Interviewer: The target is a UDP-N-acetylglucosamine kinase from Gammaproteobacteria, and the binder is a nanobody, numbered sequentially along its chain.

Target: MITVIAGVNGAGKSSVIGSWLRDNGGEYFNPDEATQRLRKQEATMSLDEANATAWQIGFDQLSKAIDEGASYTFETTLGGNSITNKLHESIEKGRQVSLFYCGLASVDLHVQRVAARVQRGGHDIPSEKIRQRFESSIANLVTLVPACYQVLVFDNSAPLRDDKPSPVKLLHLIEGQFRQAPSPDIPEWAKPIAGAALRRVYPDS

Starting nanobody: EVQLVESGGGLVQTGDSLRLSCAASGSTYTIYLMAWFRQAPGKQRELVARVFFSGSINYADFAKVRFTISRDTAKQTVYLQMSSLRPEDTAVYYCAVLSGFKRYWGQGTQVTVSS

Computed backbone of the complex, before any changes:
């Protein structure tokens, strides 16, 4: 099983999904943690070098798990082509992919959440990169929905209360069947994903 | 487990050039950086140069004019070309690599520069 914790910067994917996984004894690859670990080990490594190295470590671990038939869980924005192409390759090799996607209603909300994180000492990302990833991650997820073993989509747009998220589950797809179908009131940002899921479940409609 | 094989050290005269080689084998992960360190008698081990798999290179200040690091990715080998050698370059030179969050060290090769 390849398990993907996906969402654009500021979405809260670590706190919604990552924390739950670790509270239940699971582990996963977090690129931001890998960056911090690298800079601690290699004190003169620049942030850019550490980020590039952390990304490549995660990609290598994914590639190895696919080739060996091993389980692997990792966090990604899903905004780039390399991870998406590797996930398609995994599925073509007969591997199961479970994808947990955490999204926000708008690019502006992502930017606000990243800015708040930076105020607390978190990692900063340029707003233009967030905008690009917002569009591309949804598009990439749409291409994966037809073939994933499991897809679970959350909206985490509700304000944080005492730094705790209040995510709303928008849909749950397992083995080409809805465990929870998208409602007609699904947020605008998630409609392309819901459309892809409906086309998979009801191909003759 | 990564294994490192160093070569190219020796005794040379002031002004000579020398090329160190270090071949890495046995890694199950990408080698994310390869580096040369040196340790002179009575001194702490210090970075000479390193190259990342991205091609980015860092040099210590003492090395950036006279030394050149390079990498042959196909052979998983790092080189240190040392030019205009001085007696103060006399040290044990160590190869180091980073793979899978683990740093591996070679056994070191002696470079001795006579006046």
């Amino acid at each position: 099983m390849i398990t993907v914790i996906a969402g654009v910067n500021g979405a809260g994917k670590s706190s919604v999904i990552g924390s739950w996984l670790r509270d239940n004894g699971g582990e996963y690859f977090n690129p931001d943690e890998a960056t911090q670990r690298l800079r601690k080990q290699e004190a003169t490594m620049s942030l850019d070098e550490a980020n590039a190295t952390a990304w490549q470590i995660g990609f290598d671990q994914l590639s190895k798990a696919i080739d060996e038939g091993a389980s692997y869980t990792f966090e990604t924005t899903l905004g780039g082509n390399s991870i998406t192409n590797k996930l398609h390759e995994s599925i073509e090799k007969g591997r199961q992919v479970s994808l947990f996607y955490c999204g926000l209603a708008s690019v502006d909300l992502h930017v606000q959440r990243v800015a708040a994180r930076v105020q607390r000492g978190g990692h900063d990302i340029p707003s233009e990169k967030i905008r690009q990833r917002f569009e591309s991650s949804i598009a990439n997820l749409v291409t994966l929905v037809p073939a994933c073993y499991q897809v679970l989509v959350f909206d985490n747009s509700a304000p944080l209360r005492d730094d705790k998220p209040s995510p709303v589950k928008l849909l749950h797809l397992i083995e080409g069947q809805f465990r929870q179908a998208p409602s007609p009131d699904i947020p605008e940002w998630a409609k392309p994903i819901a459309g892809a899921a409906l086309r998979r479940v009801y191909p003759d409609s | 487990e990564v294994q490192l094989v160093e070569s190219g050290g020796g005794l040379v005269q002031t002004g000579d050039s020398l090329r160190l080689s270090c071949a890495a084998s046995g890694s199950t992960y990408t080698i994310y950086l390869m580096a040369w360190f040196r340790q002179a008698p009575g001194k702490q081990r210090e970075l000479v140069a390193r190259v990342f798999f991205s091609g980015s290179i860092n040099y210590a200040d003492f090395a950036k004019v006279r030394f050149t690091i390079s990498r042959d990715t196909a052979k998983q080998t790092v080189y240190l070309q040392m030019s205009s050698l001085r007696p103060e370059d006399t040290a044990v030179y160590y190869c180091a690599v980073l793979s899978g969050f683990k740093r591996y060290w070679g056994q070191g090769t002696q470079v001795t520069v006579s006046s």

How does it sit?

Designer: Every structure and outcome here is computed, with no experimental measurement behind it. The binder lies across a mostly helical patch. In CDR1, Tyr29 rests against target Asp60, Gln61 and Lys64, while Thr30 and Tyr32 hydrogen-bond to Asp60. In CDR2, Phe52 and Phe53 cover target Met45, Glu49, Ala52 and Gln56. CDR3's Phe101 nestles among target Phe29, Ala34, Arg37, Leu38 and Ile57. Binder Arg50 and Arg103 form salt bridges with target Glu42.

Interviewer: Hypothetically, would Lys102Glu in CDR3 make binding worse or better?

Designer: Worse, by prediction. Lys102 has no steady target contact, yet the mutant cannot be placed reliably. Contacts don't explain this, though added negative charge may suit this acidic patch poorly.

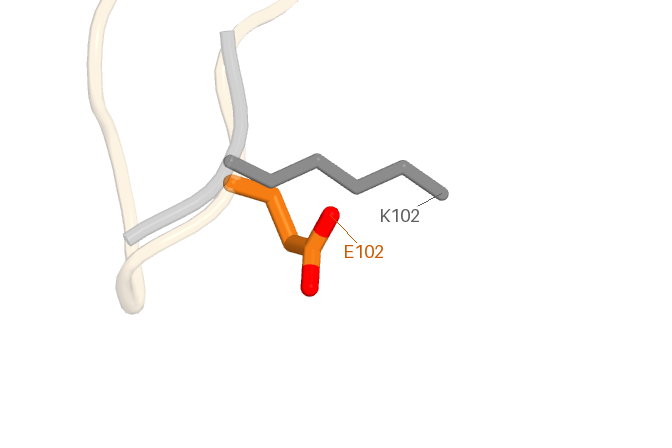
Lys102Glu has no target residue near enough to draw; close-ups show old side chains in gray, new ones in orange and target residues in blue. Only one of the repeated predictions is pictured each time, with dashes for its possible hydrogen bonds; only those that persist from model to model count as bonds in the text.

Interviewer: Which direction does binding move with Phe53Ile in CDR2?

Designer: Downward, in the prediction. The ring lies against target Ala52 and Gln56, and with isoleucine no dependable pose emerges. A branched side chain may cover that helix less well.

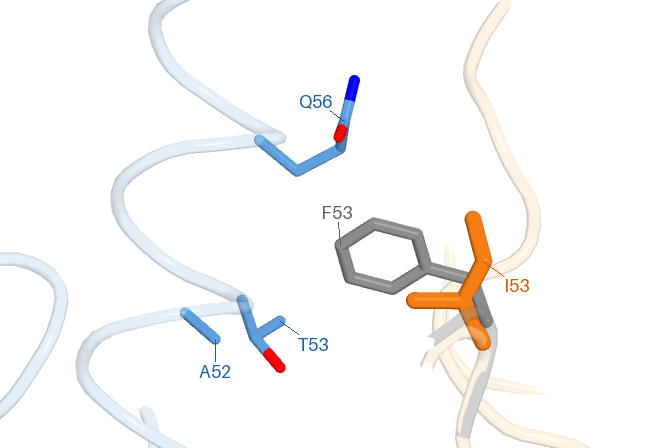
Phe53Ile beside target Ala52, Thr53 and Gln56.

Interviewer: What happens when CDR2 carries Asn58Lys?

Designer: Predicted binding improves greatly, making this the best design so far. Asparagine only grazes target Glu49, whereas the longer lysine hydrogen-bonds to the backbone of target Thr44. Binder Arg50 also switches its salt bridge from Glu42 to Glu49, so the benefit may include that rearrangement.

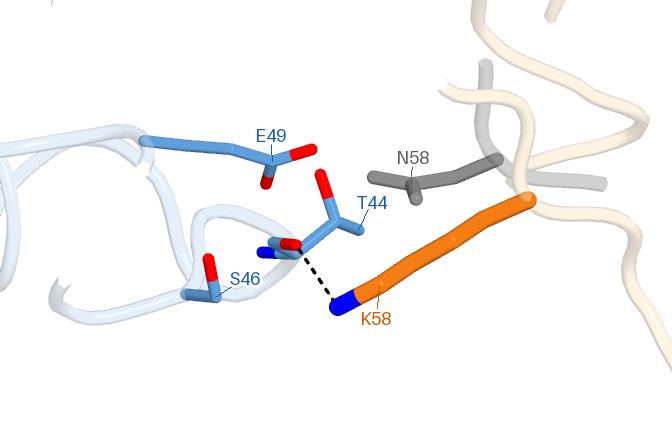
Asn58Lys beside target Thr44, Ser46 and Glu49.

Interviewer: Is Thr28Val in CDR1 predicted to strengthen or weaken binding?

Designer: Predicted to weaken it. Valine makes fuller contact with target Lys64 than threonine does, so contacts don't account for the loss. This edge may prefer a polar group.

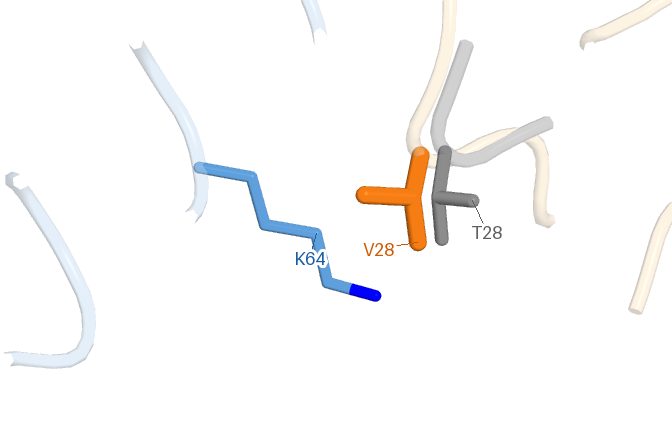
Thr28Val beside target Lys64.

Interviewer: Do Tyr29Ser, Phe52Leu and Arg103Tyr together damage the interface?

Designer: No, predicted binding benefits, and all three carry forward. Ser29 gives up contact with target Asp60 and Gln61, and Leu52 keeps Glu49 but leaves Ala52. Tyr103 replaces the Glu42 salt bridge with a hydrogen bond and leans against Gln41. Binder Lys58 loses its backbone bond. No single mutation can be credited.

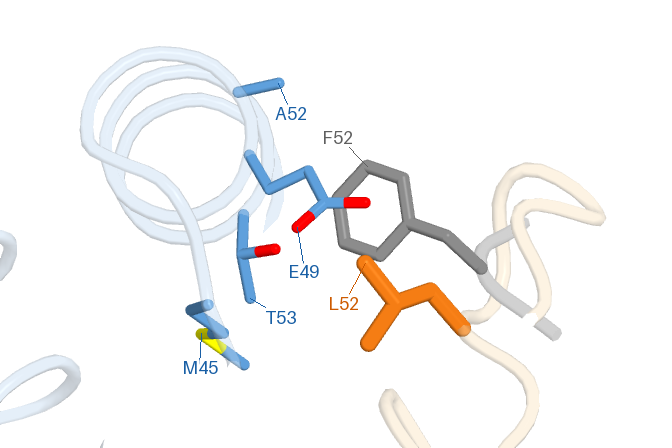
Phe52Leu beside target Met45, Glu49, Ala52 and Thr53.

Interviewer: Tell me whether Tyr103Phe in CDR3 binds better or worse than the best design so far.

Designer: Worse, as modelled. The ring still meets target Gln41, but the hydrogen bond to Glu42 disappears, suggesting that the hydroxyl matters.

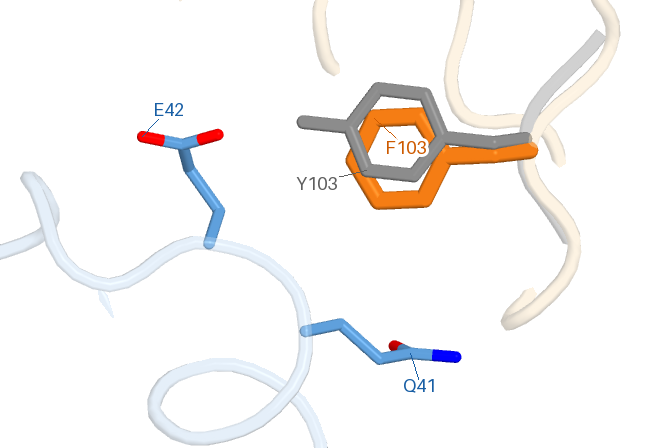
Tyr103Phe beside target Gln41 and Glu42.

Interviewer: Would Arg50Asn in CDR2 make binding worse or better?

Designer: Much worse, by prediction. Short, neutral asparagine keeps a hydrogen bond to target Thr44 but loses the bond to its backbone and the salt bridge to Glu49. Binder Lys58 picks up Glu49, apparently without compensating.

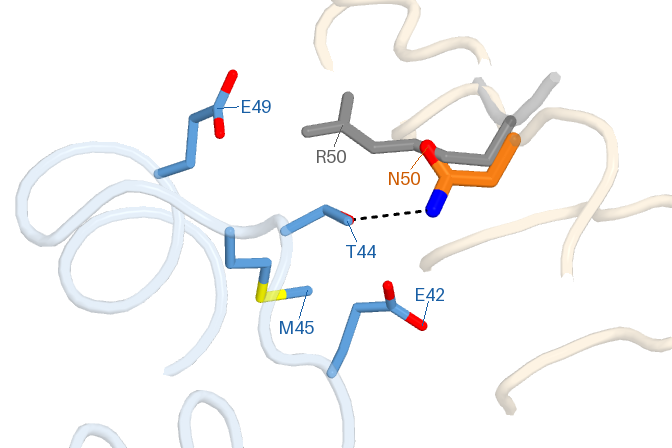
Arg50Asn beside target Glu42, Thr44, Met45 and Glu49.

Interviewer: Which way does binding move with Leu33Val in CDR1?

Designer: Downward, in the model. Leucine presses against target Glu42, while valine merely brushes Met45. It is probably too short to fill the space.

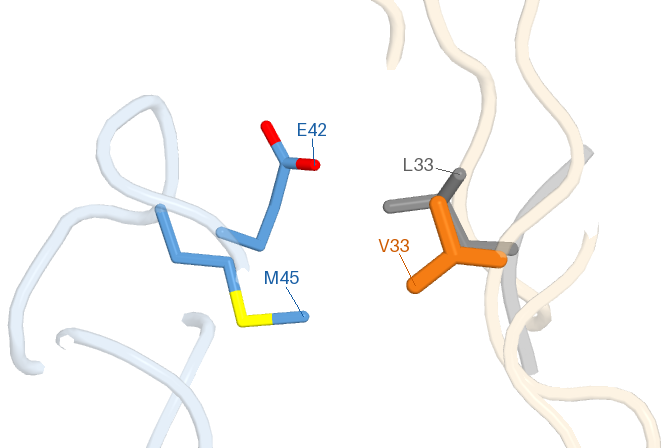
Leu33Val beside target Glu42 and Met45.

Interviewer: What happens with Tyr32Trp, Phe53Leu and Phe101Leu, spread across the three loops?

Designer: Predicted binding deteriorates sharply. Trp32 stays against the target helix but loses the Asp60 hydrogen bond. Leu53 lets go of Ala52, Thr53 and Gln56. Leu101 keeps most of its pocket, losing Phe29 and a backbone bond to Gln41. This design alone cannot apportion the blame.

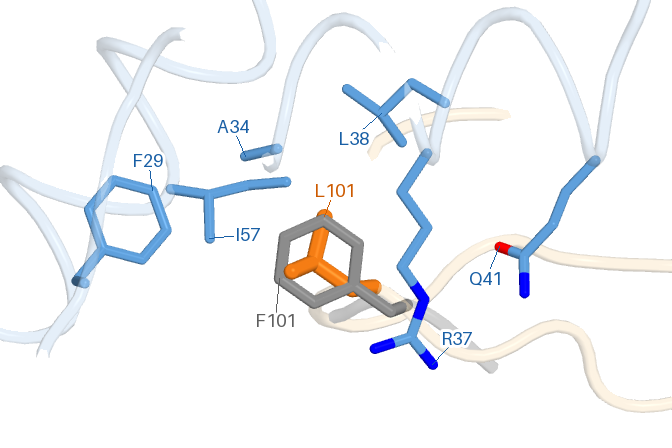
Phe101Leu beside target Phe29, Ala34, Arg37, Leu38, Gln41 and Ile57.

Interviewer: Is Phe101Leu alone predicted to strengthen or weaken binding?

Designer: Predicted to strengthen it, giving a new best design so far. Leucine leaves target Phe29 but retains Ala34, Arg37, Leu38 and Ile57, and backbone hydrogen bonds now reach Arg37 as well as Gln41. Binder Leu98 gains Leu38, while Leu33 and Leu52 meet Met45. The smaller side chain may let the loop settle closer. The previous loss therefore probably involves the mutations at 32 or 53.

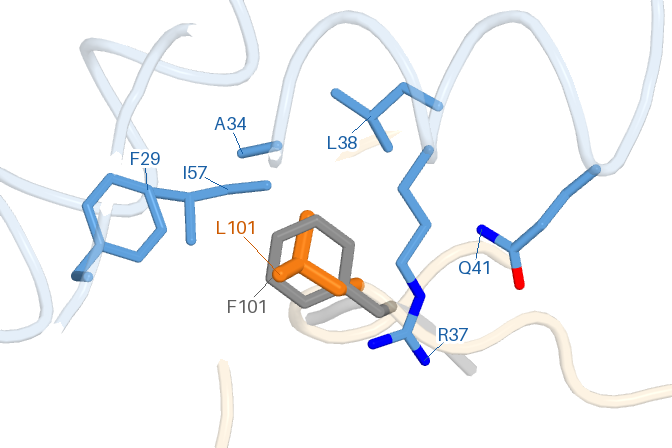
Phe101Leu alone, beside target Phe29, Ala34, Arg37, Leu38, Gln41 and Ile57.

Interviewer: Does combining Tyr32Trp, Lys58Tyr and Leu101Trp damage the interface?

Designer: Yes, predicted binding suffers badly, and no trustworthy pose remains. Lys58 only skims the target by now, but Tyr32 and Leu101 have extensive contacts. Bulky tryptophans might crowd those sites, though the effects cannot be separated.

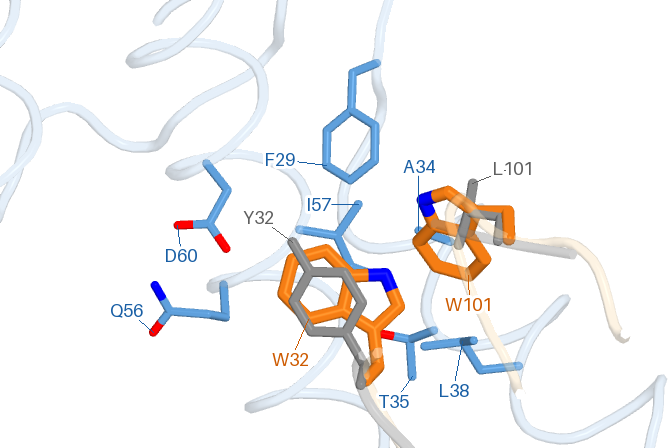
Leu101Trp and Tyr32Trp laid onto the earlier design's pose, near target Phe29, Ala34, Leu38, Gln56, Ile57 and Asp60.

Interviewer: Tell me whether Thr30Phe, Phe53Tyr and Leu98Tyr together leave binding better or worse.

Designer: Worse, as computed. Phe30 finds no steady partner, Tyr53 keeps target Thr53 and Gln56, and Tyr98 reaches beyond Leu38 to Arg37 and Ile57. The pose shifts, however, pulling binder Leu33 and Leu52 off Met45 and breaking Arg50's bond to the Thr44 backbone. Those losses may outweigh the gains.

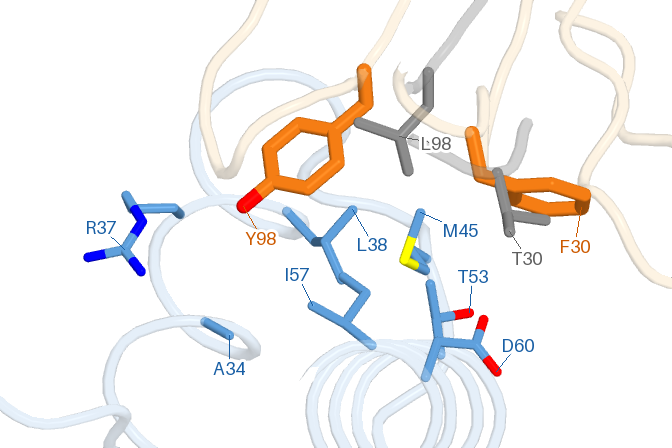
Leu98Tyr and Thr30Phe near target Arg37, Leu38, Met45, Ile57 and Asp60.

Interviewer: Hypothetically, would Phe53Trp make binding worse or better?

Designer: Neither; the prediction is about level, so phenylalanine stays. Tryptophan adds contact with target Ala52 and a hydrogen bond to Thr53, but binder Ser56 loses its bond to Glu49. These may cancel out.

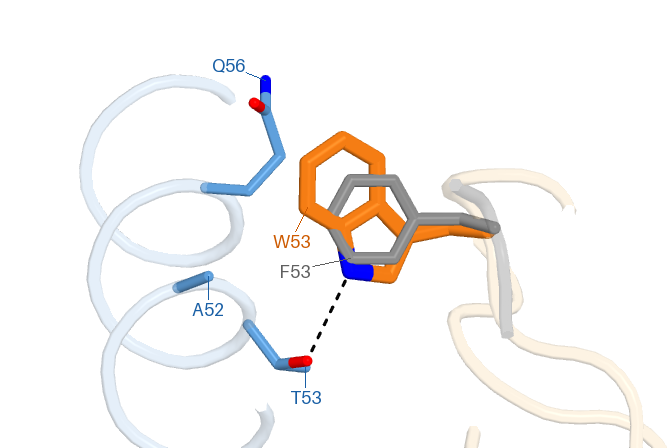
Phe53Trp beside target Ala52, Thr53 and Gln56.

Interviewer: Which direction does binding move with Tyr32Phe in CDR1?

Designer: Steeply downward, by prediction. The ring still covers target Thr53, Gln56 and Ile57, but without the hydroxyl it loses Asp60. Binder Thr30 bonds to Asp60 instead, and the Met45 contacts fall away. Tyrosine's hydrogen bond seems to anchor the arrangement.

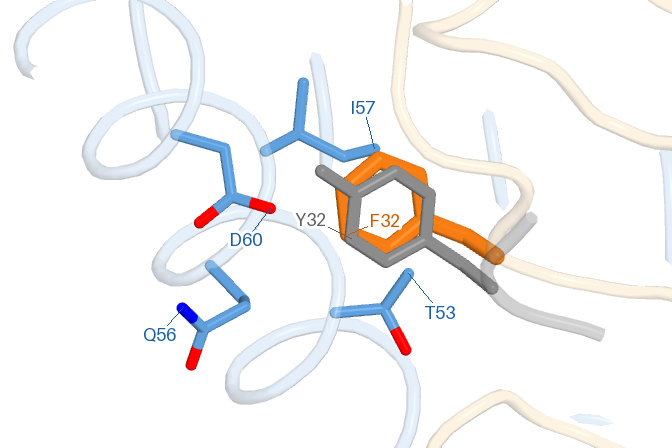
Tyr32Phe beside target Thr53, Gln56, Ile57 and Asp60.

Interviewer: What happens with Thr30Asn, Leu52Met and Phe53Glu?

Designer: Predicted binding falls a long way. Asn30 has no lasting contact, and Met52 abandons target Met45 and Glu49. Glu53 replaces the ring with a negative charge near target Asp60. Repulsion is plausible, but it isn't isolated from the lost packing.

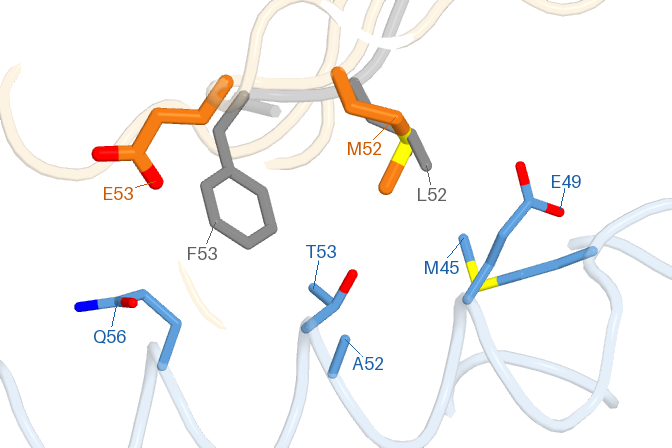
Phe53Glu and Leu52Met near target Met45, Glu49, Ala52, Thr53 and Gln56.

Interviewer: Are Leu52Thr, Leu101Ile and Tyr103Leu together predicted to strengthen or weaken binding?

Designer: Predicted to weaken it greatly. Thr52 loses target Met45 and hardly reaches Glu49. Ile101 loses Ile57 and the backbone bond to Arg37. Leu103 keeps Gln41 but gives up Glu42 and tyrosine's hydrogen bond, which in the best design so far goes to Thr44. Each loss could contribute.

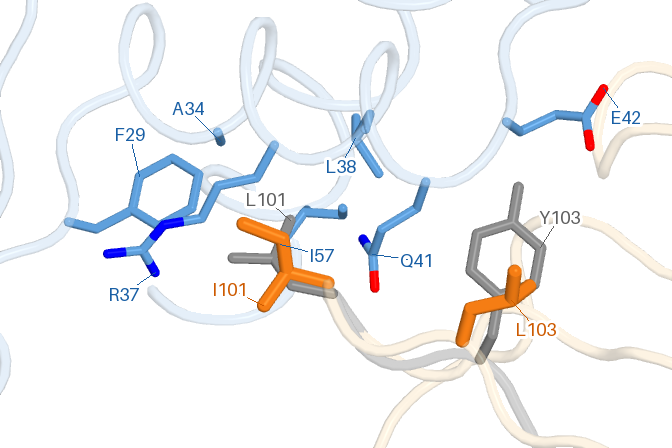
Leu101Ile and Tyr103Leu near target Arg37, Leu38, Gln41, Glu42 and Ile57.

Interviewer: Which design is best overall?

Designer: The one carrying Tyr29Ser, Phe52Leu, Asn58Lys, Phe101Leu and Arg103Tyr. Its modelled interface is confident, and it is predicted to bind far better than the start.

Final nanobody: EVQLVESGGGLVQTGDSLRLSCAASGSTSTIYLMAWFRQAPGKQRELVARVLFSGSIKYADFAKVRFTISRDTAKQTVYLQMSSLRPEDTAVYYCAVLSGLKYYWGQGTQVTVSS

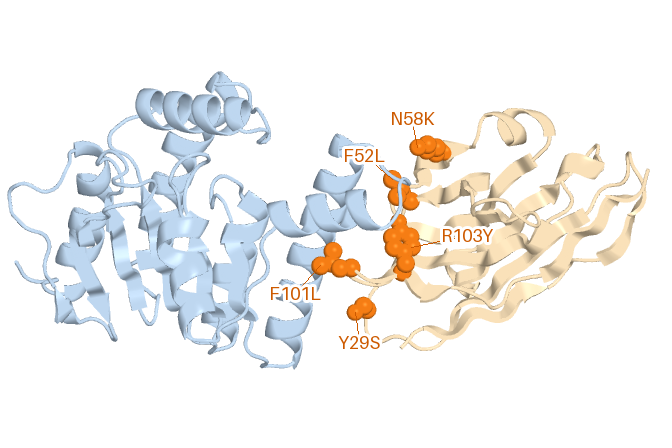
The whole final complex, with the target pale blue, the binder pale orange and side chains that differ from the start as orange spheres.

Interviewer: What does this target want from a binder?

Designer: The predictions favor hydrophobic packing secured by well-placed polar groups. They favor tyrosine at binder position 32, bonding to target Asp60, and at 103, beside Gln41, Glu42 and Thr44. Position 50 wants arginine reaching Thr44 and Glu49, and lysine beats asparagine at nearby 58, although its own contact fades. Leucine suits 101, in the pocket of Ala34, Arg37, Leu38 and Ile57, while leucines at 33 and 52 cover Met45. Position 53 prefers phenylalanine or tryptophan against Thr53 and Gln56.

They disfavor removing either tyrosine's hydroxyl, shortening 33 or 50, valine at 28, isoleucine at 53 and glutamate at 102. Designs that add several bulky rings at once also fare poorly, even where they gain contacts.